A nanobody on a helical face of the DUF3826 domain-containing protein: residue-by-residue notes

The site considered here is a surface made of helices, and it poses a mixed chemical problem. Valine, alanine and leucine side chains offer a greasy surface that a binder can cover, but acidic and basic residues are threaded among them. A binder has to bury the greasy part without leaving charges unpaired or setting like charges against each other.

The target is the DUF3826 domain-containing protein from Bacteroides acidifaciens, and the binder is a nanobody, a single antibody domain. All structures and binding outcomes described here are calculated, and none has been measured. Residues are numbered sequentially along each chain, not by an antibody scheme.

Target sequence: MKGLRRVLTEEQIEQILDKYTVGKVAFTLKGYQAIVPNMTEEETAFVLEQLKLAREQAIDYKNMKQISAVFEIYKTKCEQYFNEHGRNWRQMFKDYVNKRNAEKKAQGKKK

Starting nanobody: DVQLQASGGGSVQAGGSLRLSCVASQNINTFVFMGWYRQVPGSQRERVALIDDRVTLYAGSVEGRFTISRDNAKNSIYLQMNNLKPEDSAVYYCRAFRRRGYWGQGTQVTVSS

A model of the two together, with the target as the first chain:
Amino acid sequence: MKGLRRVLTEEQIEQILDKYTVGKVAFTLKGYQAIVPNMTEEETAFVLEQLKLAREQAIDYKNMKQISAVFEIYKTKCEQYFNEHGRNWRQMFKDYVNKRNAEKKAQGKKK
Amino acid sequence: DVQLQASGGGSVQAGGSLRLSCVASQNINTFVFMGWYRQVPGSQRERVALIDDRVTLYAGSVEGRFTISRDNAKNSIYLQMNNLKPEDSAVYYCRAFRRRGYWGQGTQVTVSS
């Protein structure tokens, strides 16, 4: 939002950042649901709570780079949570990337 | 304990609309999230939509057609279902989660060709 200040009111800037951070929570949660096989409601609740904390901490920053950095801290906490609660985050992410790459190869190849 | 009363199901033709309602016996601000699930006989329940205070998430099959919302004053969530298709036919359940999950009664949605 840097550079928009002179064109927009403070209220308009706050509304843009509010929408951006809410969208970031939704996007990230959808990502976890795609990565984590049969993601449980307990896992969903933990991730959602961490992402809400990230938004609460980030909303005071008017800088997208700082906002993203705050979210990365909480994403790291989520990854550790999965590792501590019966999952293997690195393996789940690797499996997800491999599946996505295989889908792209199948769609992009006419073989 | 926590009671969830779902309503609004019914029969419609394809392309039609229905609005589901779910009233909670407790303040819905105390739940981590609420949502709507659906179940076709012989299958597991699937999440259709999820909502907390600000965030909504939808199953890909209903995105753009269904809208989940909440009204804190009425302790209620809603599911507006537009452009209904026969594959949307199912029993729809309200769900609330706080340390454990709570189910509402099912409400039948039937979409005919």
């Amino acid at each position: 939002m840097k550079g928009l200040r002179r064109v927009l009111t403070e209220e308009q800037i706050e509304q843009i950042l509010d929408k951006y951070t809410v969208g970031k929570v939704a996007f990230t949660l959808k990502g976890y649901q795609a990565i984590v096989p049969n993601m449980t409601e307990e896992e969903t609740a933990f991730v959602l709570e961490q992402l809400k904390l990230a938004r609460e901490q980030a909303i005071d920053y008017k800088n997208m780079k700082q906002i993203s950095a705050v979210f990365e801290i909480y994403k790291t906490k989520c990854e550790q949570y999965f590792n501590e609660h019966g999952r293997n985050w690195r393996q789940m992410f690797k499996d997800y990337v491999n599946k996505r790459n295989a889908e792209k190869k199948a769609q992009g190849k006419k073989k | 304990d926590v009671q969830l009363q779902a309503s609004g199901g019914g029969s419609v033709q394809a392309g039609g609309s229905l609005r589901l309602s779910c009233v909670a016996s407790q303040n819905i601000n105390t739940f981590v999230f609420m949502g709507w699930y659906r179940q076709v006989p012989g299958s597991q329940r699937e999440r259709v939509a999820l909502i907390d205070d600000r965030v909504t998430l939808y199953a890909g099959s209903v995105e753009g057609r269904f809208t989940i919302s909440r009204d804190n004053a009425k302790n209620s969530i809603y599911l507006q279902m537009n452009n209904l298709k026969p594959e949307d036919s199912a029993v729809y359940y309200c769900r609330a989660f706080r340390r454990r999950g709570y189910w509402g009664q099912g409400t039948q949605v039937t979409v005919s060709s």

In the starting model, CDR1 of the binder places Val32 against target Ala45, and Phe33 against target Glu41, Thr44, Ala45 and Leu48. In CDR2, Asp53 pairs with target Lys52, Arg54 with target Asp18, and Val55 covers target Val25 and Ala26, while Leu57 lies along target Leu29, Lys30 and Gln33. In CDR3, Arg95 forms a salt bridge with target Glu41, next to Phe97. The framework adds a hydrogen bond from Tyr37 to target Glu41 and a salt bridge from Glu63 to target Lys30. This design is the first template.

The first variant combines Phe33→Pro, Leu50→Trp and Phe97→Leu. Phe33 and Phe97 both cover target Glu41 and Ala45, while Leu50 only grazes target Leu29 and Thr44. Predicted affinity falls sharply, and the template stays. The model finds no reliable placement, so no new contacts can be read. Losing two aromatic side chains at once may be part of the cause, but the three replacements cannot be separated.

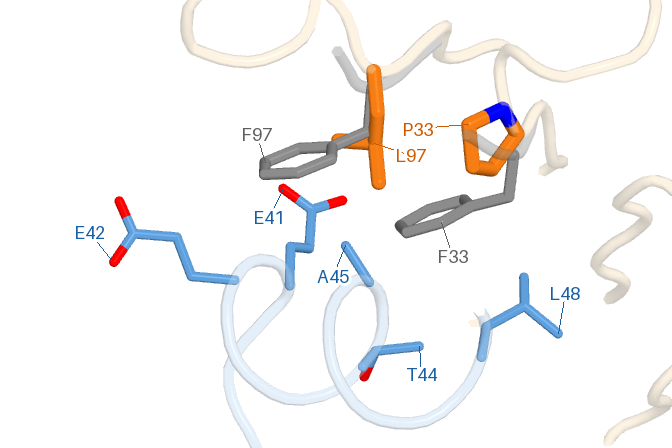
Close-up of Phe33→Pro and Phe97→Leu laid onto the earlier design's pose, with the old side chains gray, the new ones orange, and target Glu41, Glu42, Thr44, Ala45 and Leu48 blue. Each close-up shows one of several predicted models, with close polar atoms joined by dashes; a bond that most other predictions lack is treated as absent in the text.

The next variant carries Leu50→Ile, again at the CDR2 position that has only marginal contact with target Leu29 and Thr44. The replacement is predicted to be advantageous, and it enters the template. Ile50 itself still touches only Thr44, and lightly. The new contacts lie elsewhere: the binder's Arg47 hydrogen-bonds to target Gln33 and Thr44, and the backbone of Tyr58 to Gln33. The benefit is therefore probably indirect.

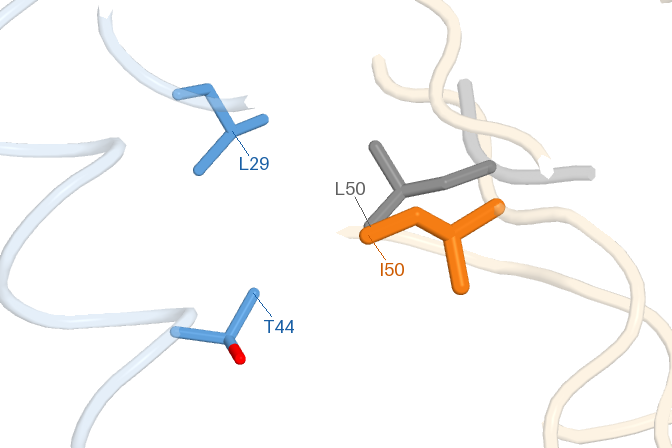
Close-up of Leu50→Ile, with target Leu29 and Thr44 drawn.

Leu57→Asn follows, replacing the CDR2 leucine that lies on target Leu29, Lys30 and Gln33. Predicted affinity rises, and Asn57 joins the template. It keeps contact with Leu29 and hydrogen-bonds to Gln33, a polar partner that leucine cannot satisfy, which probably helps. Around it, the binder's Asp53 gains a salt bridge with target Arg55, while the Arg47 hydrogen bonds and a salt bridge from Asp52 to target Lys52 disappear.

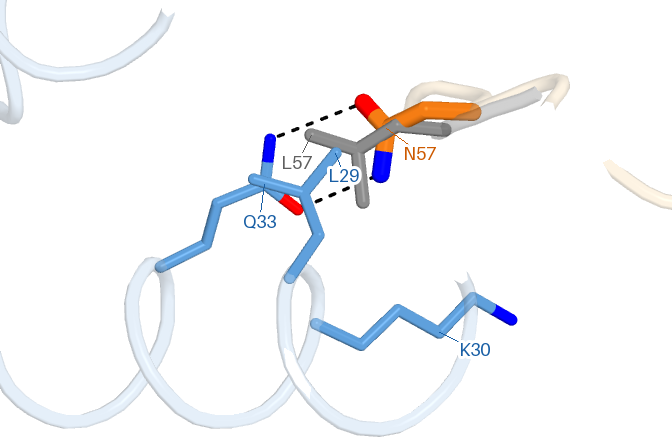
Close-up of Leu57→Asn, with target Leu29, Lys30 and Gln33 drawn.

Another variant tests Arg54→Lys. Arg54, in CDR2, pairs with target Asp18 and covers target Val22, but it also sits near the like charge of target Arg55. The replacement is predicted to be tolerated, with affinity about level, and the template is unchanged. Lys54 keeps both the salt bridge to Asp18 and the contact with Val22, presumably because it carries the same positive charge.

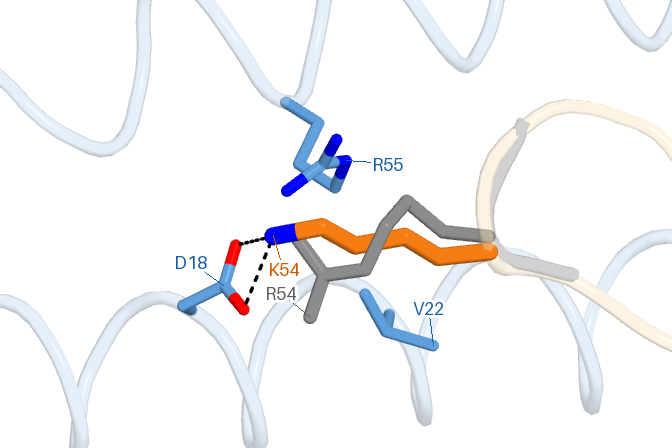
Close-up of Arg54→Lys, with target Asp18, Val22 and Arg55 drawn.

In CDR1, Val32→Trp replaces a small side chain that now rests on target Ala45 and Glu49. The replacement is predicted to be severely damaging and is dropped. The model has no dependable placement for this variant, so its contacts are unknown. Tryptophan is much larger than valine, and a shortage of room is a plausible reason.

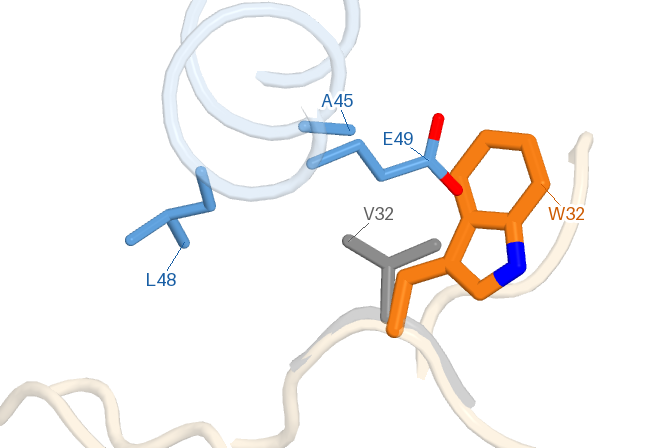
Close-up of Val32→Trp laid onto the earlier design's pose, with target Ala45, Leu48 and Glu49 drawn.

Arg99→Lys changes a CDR3 residue with no lasting contact to the target. Predicted affinity is essentially unmoved, and the template keeps Arg99. Lys99 makes no lasting contact either, which fits a position that seems to lie outside the interface.

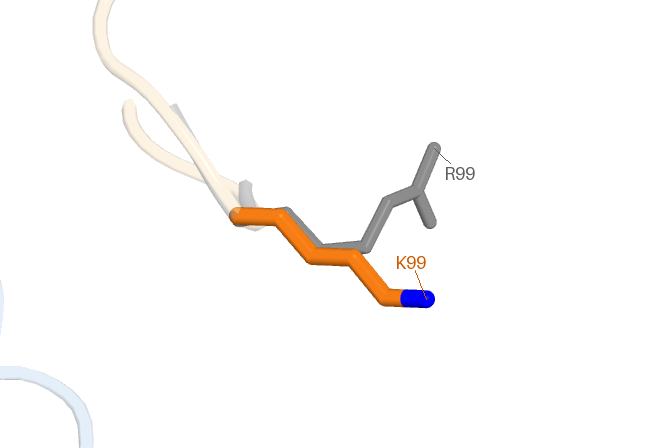
Close-up of Arg99→Lys, with no target residue near enough to be drawn.

Phe97→Met tests the CDR3 aromatic that covers target Glu41, Glu42 and Ala45. Predicted affinity falls, and Phe97 is retained. Met97 still reaches the two glutamates but loses Ala45, and the salt bridge between the binder's Asp53 and target Arg55 is lost as well. A flexible chain may simply cover this spot less well than a flat ring.

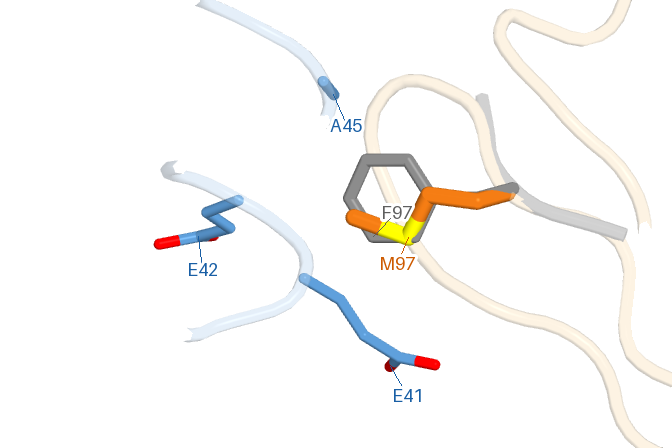
Close-up of Phe97→Met, with target Glu41, Glu42 and Ala45 drawn.

The next variant returns to position 54 with Arg54→Gly, at the site of the salt bridge to target Asp18 and the contact with Val22. Predicted affinity falls by a large margin, and the template stands. Gly54 has only a slight contact with target Arg55. With no side chain, it leaves Asp18 without its charged partner, the likeliest reason for the loss.

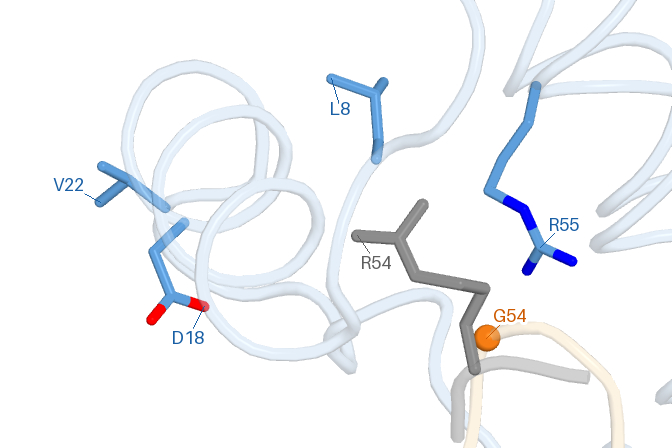
Close-up of Arg54→Gly, with target Leu8, Asp18, Val22 and Arg55 drawn.

Asn57→Gln lengthens by one carbon the side chain that touches target Leu29 and hydrogen-bonds to Gln33. The replacement is predicted to be heavily damaging, and Asn57 stays. Gln57 lies against Leu29 and Lys30, but the hydrogen bond to Gln33 is gone. The chemical group is the same, so the extra length is the likely culprit.

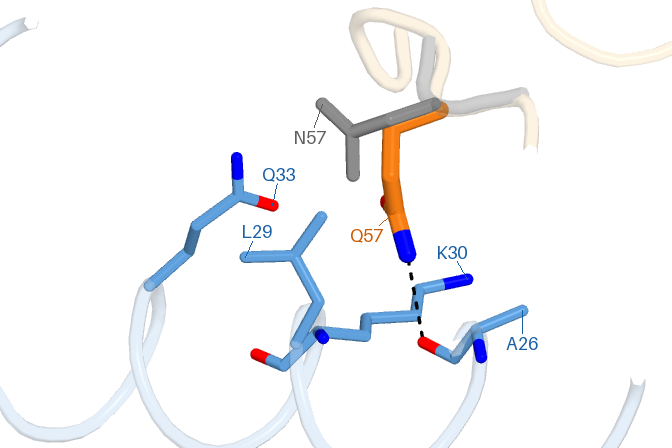
Close-up of Asn57→Gln, with target Ala26, Leu29, Lys30 and Gln33 drawn.

Arg54→Gln puts a neutral polar side chain where arginine pairs with target Asp18 and covers Val22. Predicted affinity drops steeply, and the template is kept. Gln54 turns to target Arg55, touching it and hydrogen-bonding to it, while the binder's Asp53 loses its own salt bridge with Arg55. A hydrogen bond to Arg55 apparently does not make up for the lost charge pair at Asp18.

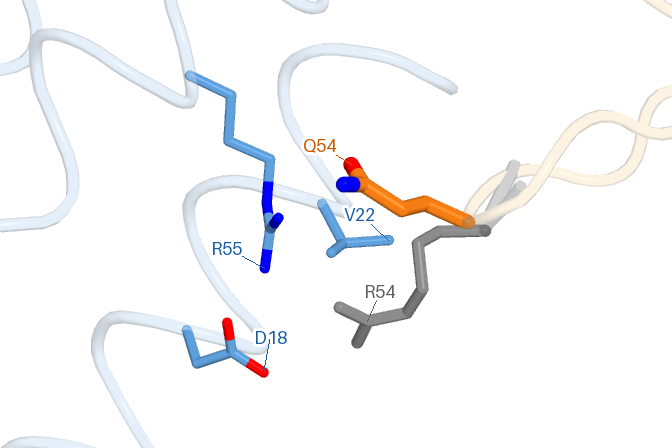
Close-up of Arg54→Gln, with target Asp18, Val22 and Arg55 drawn.

Phe33→Asp alters the CDR1 aromatic that spans target Glu41, Thr44, Ala45 and Leu48. The replacement is predicted to be severely damaging, and Phe33 remains. No trustworthy placement emerges from the model. A negative charge beside Glu41 and over greasy Ala45 and Leu48 is poorly matched, which probably accounts for the result.

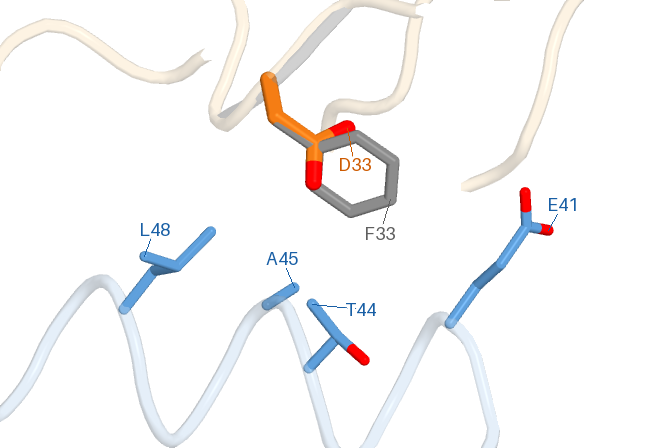
Close-up of Phe33→Asp laid onto the earlier design's pose, with target Glu41, Thr44, Ala45 and Leu48 drawn.

Ile50→Pro revisits the CDR2 position that lightly touches target Thr44. Predicted affinity falls far below the template, which keeps Ile50. The complex cannot be modelled reliably. So small a contact hardly explains the loss; proline restricts the backbone, and a disturbed loop is a reasonable guess.

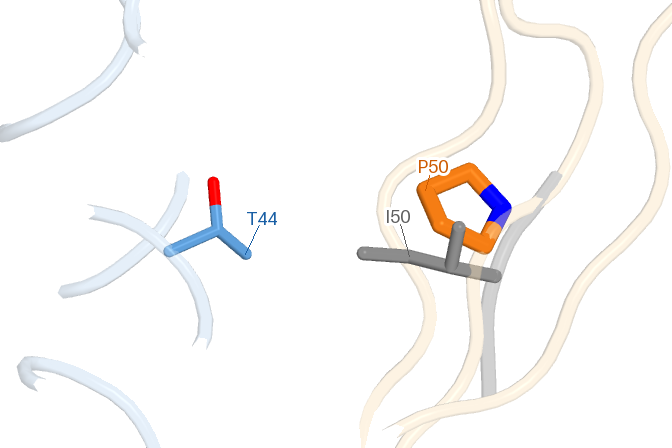
Close-up of Ile50→Pro laid onto the earlier design's pose, with target Thr44 drawn.

Phe33→Tyr adds one hydroxyl to the ring that covers target Glu41, Thr44, Ala45 and Leu48. Predicted affinity falls, though less drastically than with Asp33, and the template is unchanged. Tyr33 keeps every one of those contacts and gains a hydrogen bond to Glu41, so the contacts do not explain the loss.

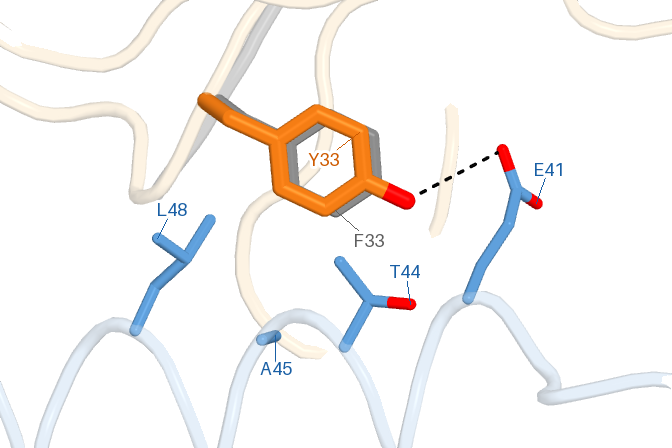
Close-up of Phe33→Tyr, with target Glu41, Thr44, Ala45 and Leu48 drawn.

A triple variant joins Phe33→Ser, Asp52→Phe and Asp53→Asn. Phe33 has the contacts just described, Asp52 brushes target Leu48, and Asp53 pairs with target Lys52 and Arg55. The combination is predicted to be severely damaging and is set aside, with no reliable placement. It removes an aromatic ring and two negative charges together, and their shares in the loss cannot be told apart.

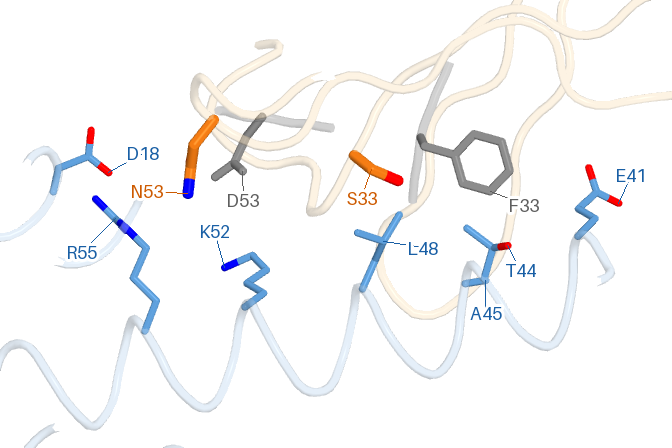
Close-up of Phe33→Ser and Asp53→Asn, with target Asp18, Glu41, Thr44, Ala45, Leu48, Lys52 and Arg55 drawn.

Another triple variant joins Val32→Phe, Arg54→Lys and Phe97→Tyr. The old residues touch target Ala45 and Glu49, Asp18 and Val22, and Glu41, Glu42 and Ala45 respectively. Predicted affinity falls far, and the template holds. The model again offers no dependable placement. Lys54 is tolerated alone, so suspicion falls on Phe32, Tyr97 or the combination.

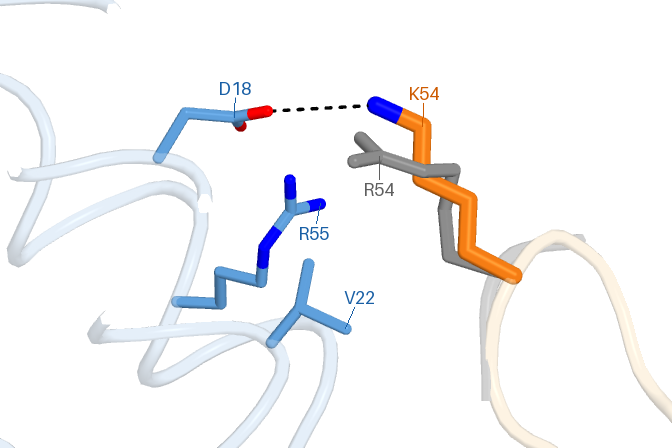
Close-up of Arg54→Lys, with target Asp18, Val22 and Arg55 drawn.

The next variant keeps Val32 and joins Asp52→Ala to Arg54→Lys and Phe97→Tyr. Asp52 has only its slight contact with target Leu48. The combination is predicted to be advantageous, and all three replacements enter the template. Ala52 now rests on Leu48, Lys54 retains Asp18 and Val22, and Tyr97 retains Glu41 and Ala45 but not Glu42. Swapping a charge for a small nonpolar group beside Leu48 may help, but the gain belongs to the trio.

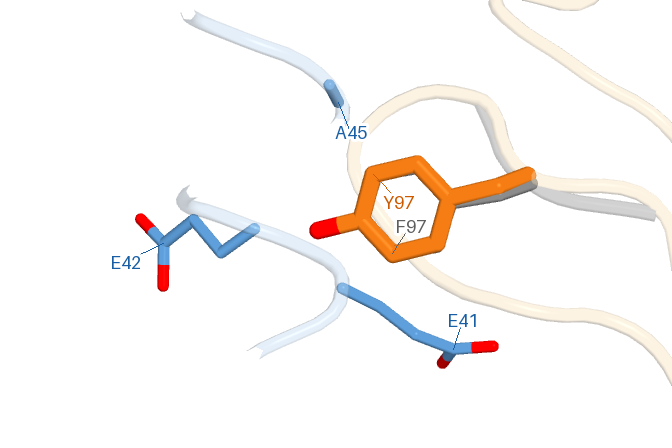
Close-up of Phe97→Tyr, with target Glu41, Glu42 and Ala45 drawn.

Ala52→Leu enlarges the side chain that now rests on target Leu48. The replacement is predicted to be strongly damaging, and Ala52 stays. Leu52 keeps Leu48 and also reaches target Lys52, so contact is not what is missing. The added bulk may be hard to accommodate here.

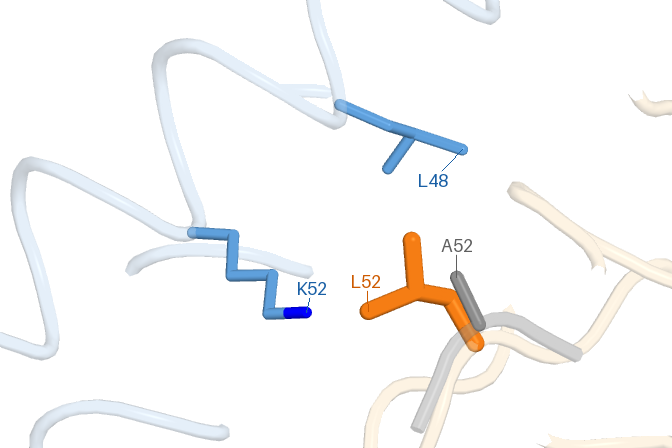
Close-up of Ala52→Leu, with target Leu48 and Lys52 drawn.

Asn57→Asp exchanges a neutral side chain for a charged one of similar size, at the position that touches target Leu29 and hydrogen-bonds to Gln33. Predicted affinity falls sharply, and Asn57 is kept. Asp57 holds both contacts and adds a salt bridge to target Lys30. However, the binder's Lys54 loses Asp18 and Val22, and Val55 shifts from Val25 to Leu48. Losing the Lys54 contacts plausibly outweighs the new pair.

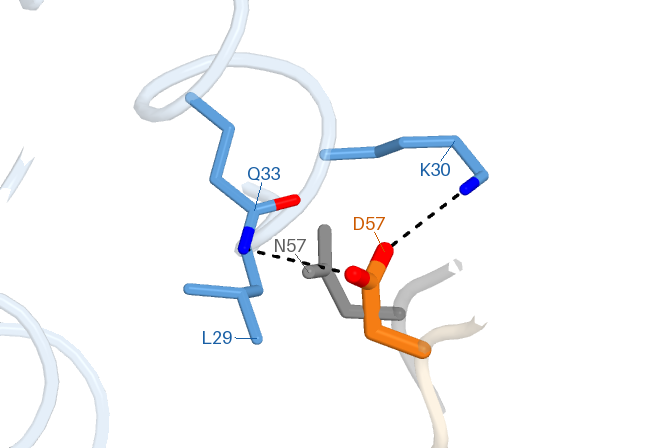
Close-up of Asn57→Asp, with target Leu29, Lys30 and Gln33 drawn.

The best design overall is therefore the template with Ile50, Ala52, Lys54, Asn57 and Tyr97, whose predicted affinity is far above that of the starting nanobody.

Best nanobody: DVQLQASGGGSVQAGGSLRLSCVASQNINTFVFMGWYRQVPGSQRERVAIIADKVTNYAGSVEGRFTISRDNAKNSIYLQMNNLKPEDSAVYYCRAYRRRGYWGQGTQVTVSS

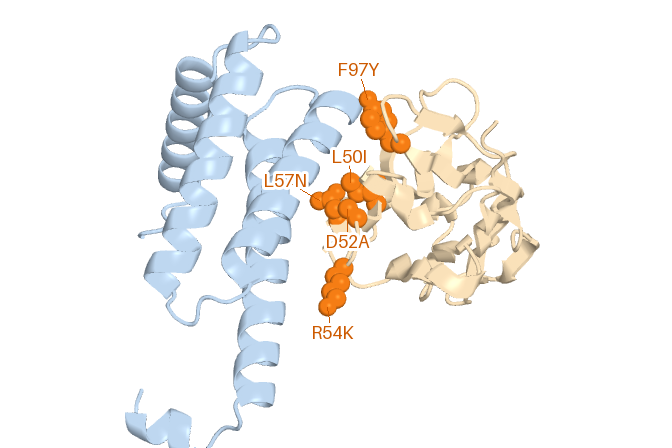
The whole final complex, with the target pale blue, the binder pale orange, and the side chains that differ from the start shown as orange spheres.

Taken together, the predictions favor a binder that covers the greasy strip with well-sized side chains and answers the charges around it. Position 33 wants phenylalanine over target Ala45 and Leu48; even tyrosine costs affinity, and aspartate costs far more. Position 97 favors an aromatic that keeps Ala45 in contact: methionine is worse than phenylalanine, while tyrosine is known to work only alongside Ala52 and Lys54. Position 32 suits valine, and tryptophan there is best avoided.

Position 54 needs a positive charge for target Asp18. Arginine and lysine both serve, whereas glycine and glutamine fail. Position 57 wants a short, neutral, polar side chain that reaches Gln33, since both the longer glutamine and the charged aspartate are costly. Position 52 favors something small such as alanine and disfavors leucine, although alanine's own contribution was never isolated. Position 50 takes isoleucine over leucine and should not be proline. The wider caution is that an added contact is no guarantee of a gain: Tyr33, Leu52 and Asp57 each gain one, and each is predicted to bind less well.